Q: The target is a DUF3343 domain-containing protein from Tissierellia, possibly a single domain of it: MNKYIVFHSTSLVFKSEKIIKDRNIDYKIIPTPKIYDQVYCGVCICIDEGNYNRVKKLLNDNYIEHYTG

The starting nanobody, numbered sequentially along its chain, is: QVQLQESGGGLVQAGGSLRLSCAASGRTSGIYVMGWFRQAPGKEREFVAAVDWRDGDTYNADSVKGRFTISRDNAKNTVSLQMNSLKPEDTAVYYCAALVYNERTGYFRIYWGQGTQVTVSS

A: Every structure and binding effect described here is a computational prediction, not a measurement.

Q: The first trial changes the binder's Tyr32 to Lys in CDR1, and Ala97 to Phe, Ala98 to Ile and Gly106 to Phe in CDR3. Tyr32 rests on target Val43, Ala97 on target Phe14, and the others graze target Phe14 and Pro31, respectively. What happens?

A: The modelled interaction gets weaker. The binder sits differently, with Lys32 and Ile98 making no lasting contact and both new phenylalanines only brushing the target. The added bulk may prevent the original fit.

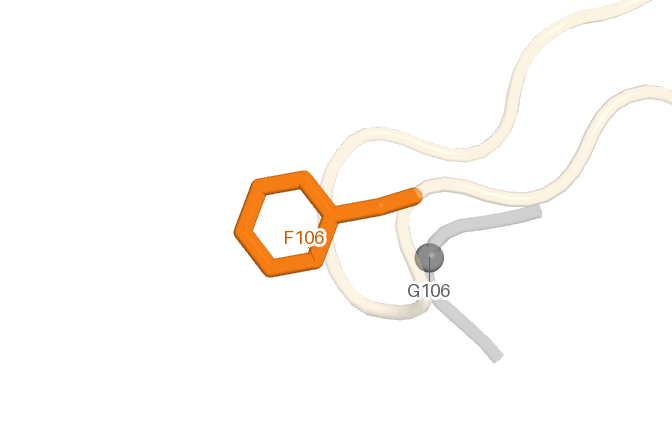
Gly106 to Phe, old binder overlaid on the new pose, with no target residue near enough to draw; close-ups show old side chains gray, new ones orange and target residues blue. These views use one predicted model apiece and draw its polar contacts as dashes; some don't hold up in repeat predictions, and the text doesn't count them.

Q: What about Ala97 to Trp with Gly106 to Trp, beside target Phe14 and Pro31?

A: This ranks far lower, with no reliable pose. There is probably too little room for at least one of these large rings.

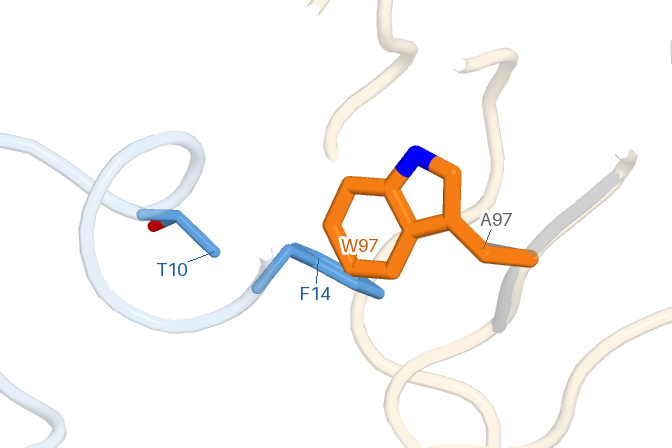
Ala97 to Trp, overlaid on the earlier pose, with target Thr10 and Phe14.

Q: In CDR3, Leu99 touches target Phe14, Ile29 and Val43. Phe108 covers target Ile29, Ile30, Pro31 and Val43, and forms a backbone-to-backbone hydrogen bond with Ile29. How do Leu99 to Phe and Phe108 to Tyr fare?

A: The pair is predicted to bind much worse, and its placement is uncertain. A rigid ring at 99 could crowd this hydrophobic patch, though neither mutation is tested alone.

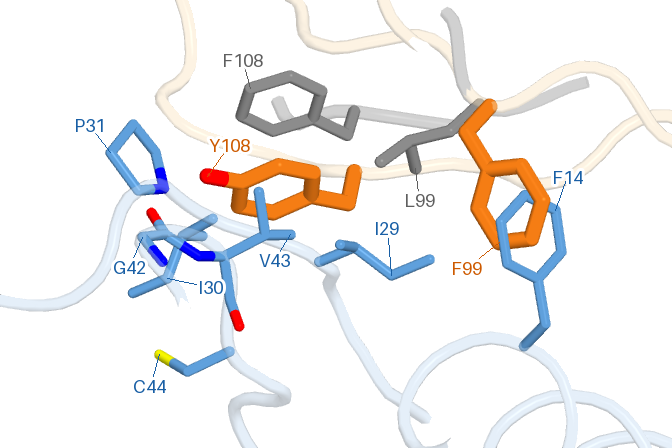
Phe108 to Tyr and Leu99 to Phe, overlaid on the earlier pose, with target Phe14, Ile29, Pro31 and Val43.

Q: Ile110, also in CDR3, lies against target Phe14, Glu17 and Ile29. What does Ile110 to Gly do?

A: The modelled interaction gets much weaker, and no dependable pose emerges. Glycine likely leaves a cavity between the target's helix and strand, and may loosen the loop.

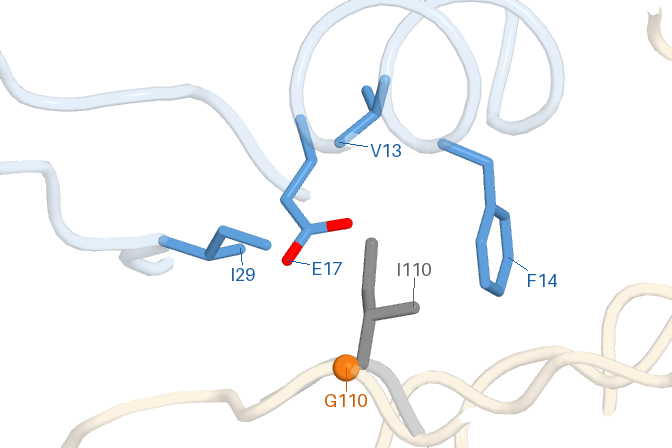
Ile110 to Gly, with target Val13, Phe14, Glu17 and Ile29.

Q: At those same contact sites, what about Phe108 to Tyr with Ile110 to Thr?

A: The design ranks lower. Tyr108 keeps the old contacts, while Thr110 trades its packing for a hydrogen bond to target Glu17. That bond probably cannot repay the lost hydrophobic contact.

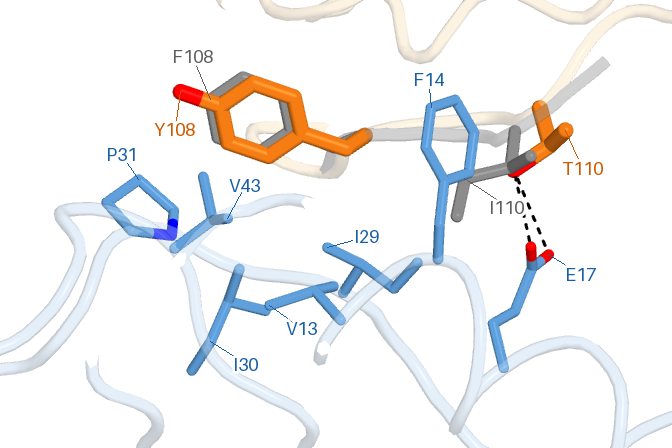
Phe108 to Tyr and Ile110 to Thr, with target Phe14, Glu17, Ile29 and Pro31.

Q: The binder's Tyr107 leans on target Lys28 and Ile30. Suppose Tyr107 to Phe joins Leu99 to Val, Phe108 to Tyr and Ile110 to Phe, across the hydrophobic patch?

A: Predicted binding is far worse, with no trustworthy pose. These residues all stay largely hydrophobic, so shape seems to matter too.

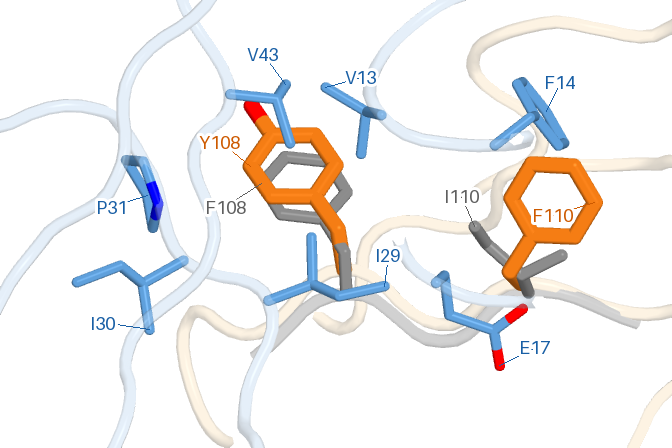
Phe108 to Tyr and Ile110 to Phe, overlaid on the earlier pose, with target Phe14, Ile29 and Pro31.

Q: Next come Ala50 to Ser and Asp57 to Ser, at CDR2 positions without steady contact, plus Gly106 to Val and Tyr107 to Glu, by target Pro31, Lys28 and Ile30. The result?

A: The modelled interaction gets stronger, making this the best design so far. Val106 settles against target Pro31, and Glu107 forms a salt bridge with target Lys28. Neither serine makes steady contact, so the CDR3 pair is the likelier cause.

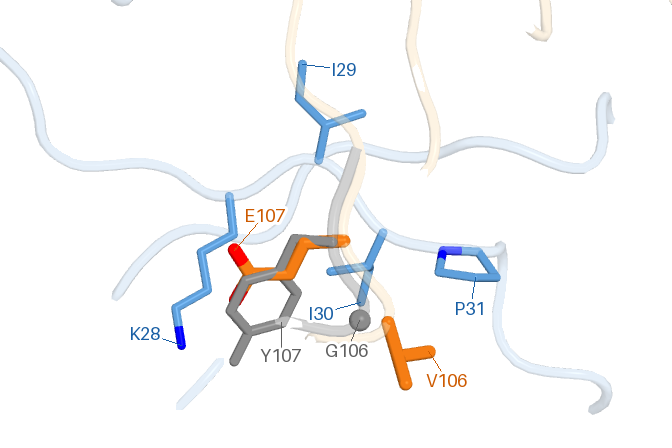
Tyr107 to Glu and Gly106 to Val, with target Lys28, Ile29, Ile30 and Pro31.

Q: From that design, what about Glu107 to Tyr, at the salt bridge, with Ile110 to Arg, beside target Phe14 and Glu17?

A: It ranks far lower and has no convincing pose. Losing the salt bridge while pushing a charge into a mostly hydrophobic site could explain it.

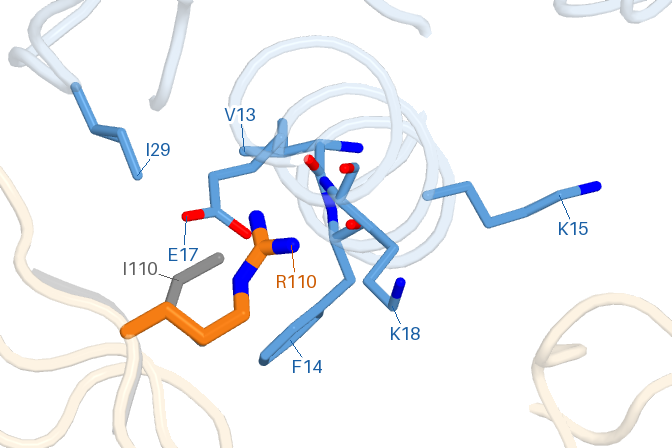
Ile110 to Arg, overlaid on the earlier pose, with target Phe14, Glu17, Lys18 and Ile29.

Q: In CDR1, Val33 touches target Thr10 and Phe14; in CDR3, Tyr101 touches target Pro31. How do Val33 to Ala and Tyr101 to Ile fare alongside Leu99 to Pro and Phe108 to Arg, on the hydrophobic patch?

A: The variant is predicted to bind much worse and cannot be placed reliably. Proline may distort CDR3, and arginine is a poor match for that nonpolar surface.

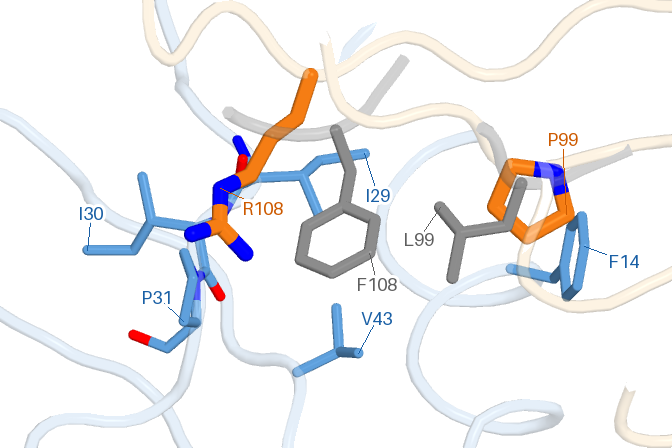
Phe108 to Arg and Leu99 to Pro, overlaid on the earlier pose, with target Phe14, Ile29, Pro31 and Val43.

Q: And Leu99 to Met alone, where leucine meets target Phe14, Ile29 and Val43?

A: This ranks higher and becomes the best design so far. Met99 keeps target Phe14 and Val43 and exchanges Ile29 for Val13, which the binder's Ile110 now also touches. Its flexible, unbranched chain probably fits the hollow more comfortably.

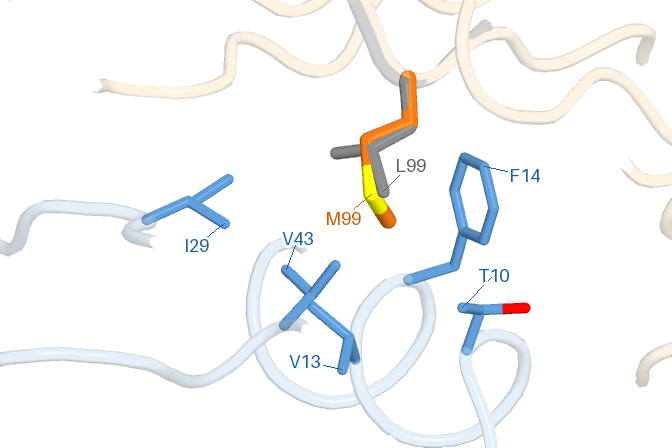
Leu99 to Met, with target Val13, Phe14, Ile29 and Val43.

Q: What does Phe108 to Pro do, at the residue hydrogen-bonded to target Ile29?

A: The modelled interaction gets far weaker, leaving no credible pose. Proline lacks both the aromatic ring and a backbone NH, so packing and backbone pairing may suffer together.

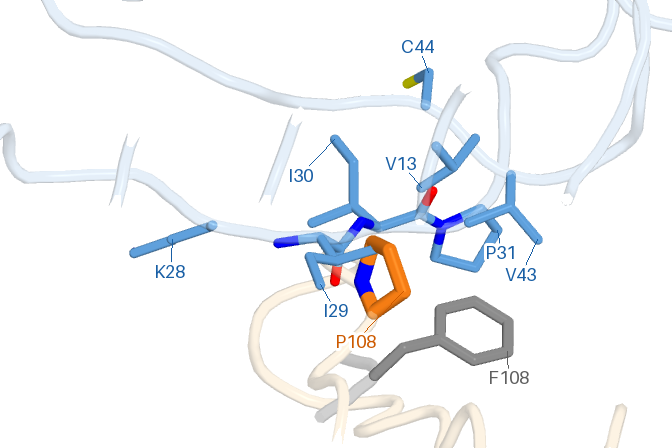
Phe108 to Pro, overlaid on the earlier pose, with target Ile29, Ile30, Pro31 and Val43.

Q: Consider Val33 to Ile and Ala97 to Met, both against target Phe14, with Val106 to Gln and Phe108 to Leu, both against target Pro31. What follows?

A: A much lower ranking. The binder shifts, Ile33, Met97 and Gln106 make no stable contact, and Leu108 keeps only target Val43, losing the backbone bond. Crowding around target Phe14 and the missing ring may both contribute.

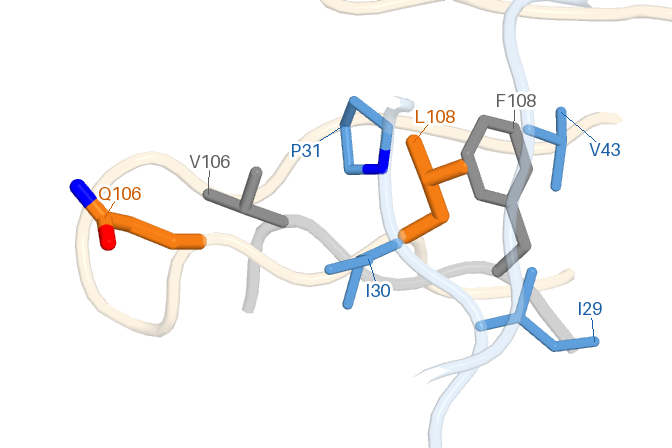
Phe108 to Leu and Val106 to Gln, with target Ile29, Ile30, Pro31 and Val43.

Q: Now Phe108 to Leu comes with Tyr32 to Glu, Ala98 to Leu and Tyr101 to Arg. Tyr32 rests on target Val43, while Ala98 and Tyr101 skim target Phe14 and Pro31. How does that go?

A: It is predicted to bind far worse, with no settled pose. Replacing aromatic rings likely strips away packing, but the individual effects cannot be separated.

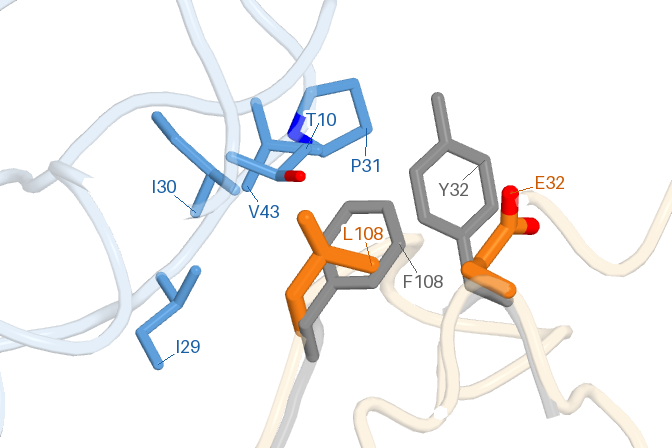
Phe108 to Leu and Tyr32 to Glu, overlaid on the earlier pose, with target Thr10, Ile29, Pro31 and Val43.

Q: Ile110 currently touches target Val13, Phe14, Glu17 and Ile29. What about Ile110 to Leu?

A: The design ranks much lower. Leu110 keeps all but target Val13, and the binder's framework Trp112 comes off target Phe14. These modest changes hardly explain so large a drop; isoleucine's particular branching may matter.

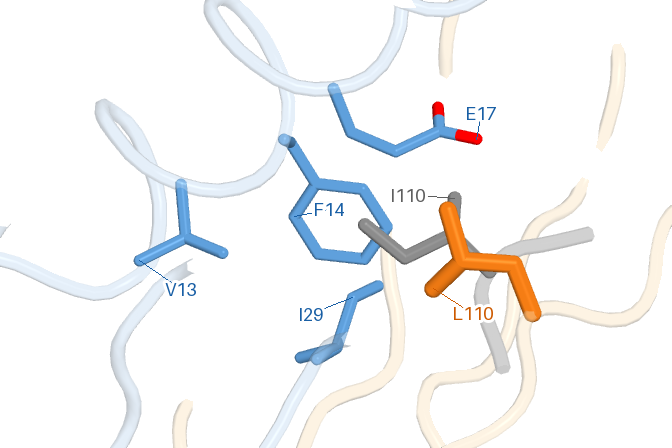
Ile110 to Leu, with target Val13, Phe14, Glu17 and Ile29.

Q: What happens with Val33 to Ser, against target Thr10 and Phe14, plus Asp55 to Thr, a CDR2 position without steady contact?

A: The modelled interaction gets stronger, and this is now the best design so far. Ser33 keeps only target Phe14, and Thr55 makes no lasting contact. The binder's Tyr32, Phe37 and Phe47 gain target Thr10, Lys18 and Lys15, respectively, and its Arg45 no longer has its charge near target Lys18, though some packing by Ile110 and Trp112 is lost. A smaller residue at 33 may let the binder reseat, but Thr55 could also contribute.

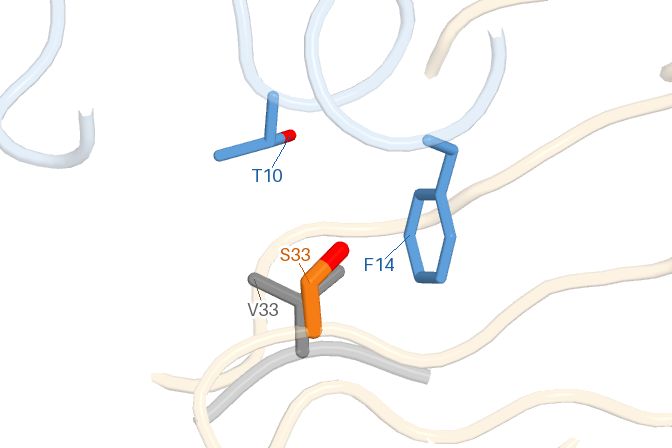
Val33 to Ser, with target Thr10 and Phe14.

Q: How about Val106 to Arg with Phe108 to Tyr, both resting on target Pro31?

A: The ranking is essentially unchanged, and the pair is not kept. Arg106 only grazes target Ile30 and Pro31, while Tyr108 preserves the packing and backbone bond. Tyrosine thus seems tolerated, which points to its companion mutations in the earlier losses.

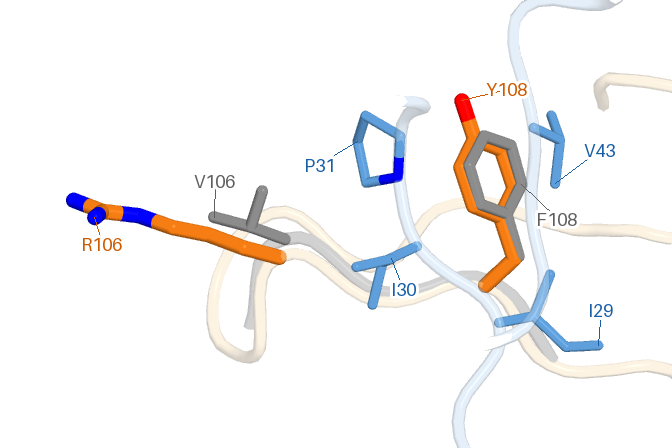
Phe108 to Tyr and Val106 to Arg, with target Ile29, Ile30, Pro31 and Val43.

Q: Gly35 in CDR1 just brushes target Phe14. What does Gly35 to Asn do?

A: Predicted binding is much worse, and the pose is unresolved. Glycine probably leaves room that the target's ring needs.

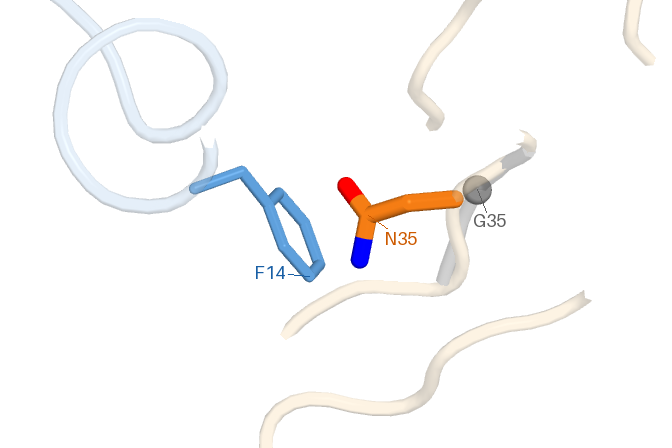
Gly35 to Asn, overlaid on the earlier pose, with target Phe14.

Q: And Ser33 to Ile, by target Phe14, with Glu107 to Phe, at the salt bridge to target Lys28?

A: This ranks lower. Ile33 reaches target Thr10 as well, and Phe107 lies on target Lys28 and Ile30, but the salt bridge is gone. The binder's Arg45 again nears the like charge of target Lys18, and the recent gains by Tyr32, Phe37 and Phe47 disappear. Either mutation could be responsible.

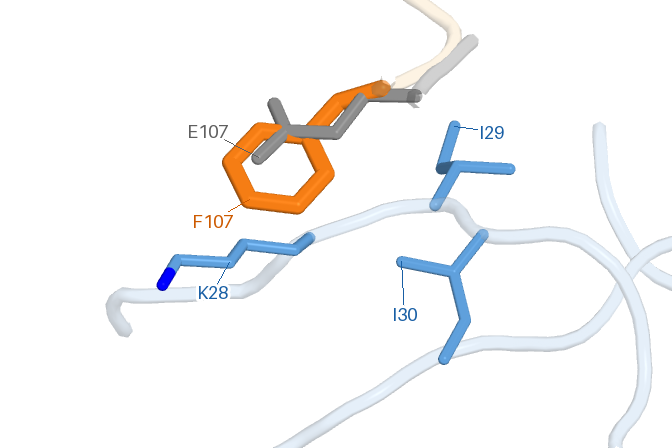
Glu107 to Phe, with target Lys28, Ile29 and Ile30.

Q: Which design is best overall?

A: The one carrying Val33 to Ser, Ala50 to Ser, Asp55 to Thr, Asp57 to Ser, Leu99 to Met, Gly106 to Val and Tyr107 to Glu. It is predicted to bind far better than the start, with a confidently modelled interface: QVQLQESGGGLVQAGGSLRLSCAASGRTSGIYSMGWFRQAPGKEREFVASVDWRTGSTYNADSVKGRFTISRDNAKNTVSLQMNSLKPEDTAVYYCAAMVYNERTVEFRIYWGQGTQVTVSS

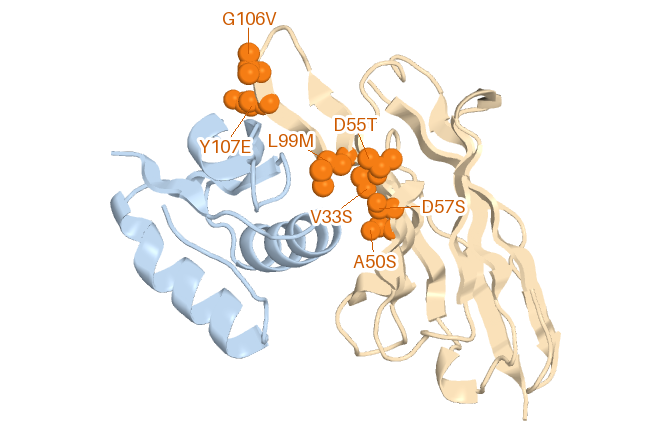
The final complex, target pale blue and binder pale orange, with side chains that differ from the start as orange spheres.

Q: What does this target want from a binder?

A: The predictions favor a close hydrophobic fit around the target's Phe14 and its Ile29 to Pro31 strand. On the binder, that means flexible Met99, specifically isoleucine at 110, and Phe or Tyr at 108, with its backbone bonded to target Ile29. Small residues at 33, 35 and 97 appear to make room for target Phe14. At the edge, the favored design pairs Glu107 with target Lys28 and sets Val106 on target Pro31.

The predictions disfavor bulk around target Phe14, proline at 108, and charges in the hydrophobic patch. At 110, even a swap as mild as leucine is predicted to be costly.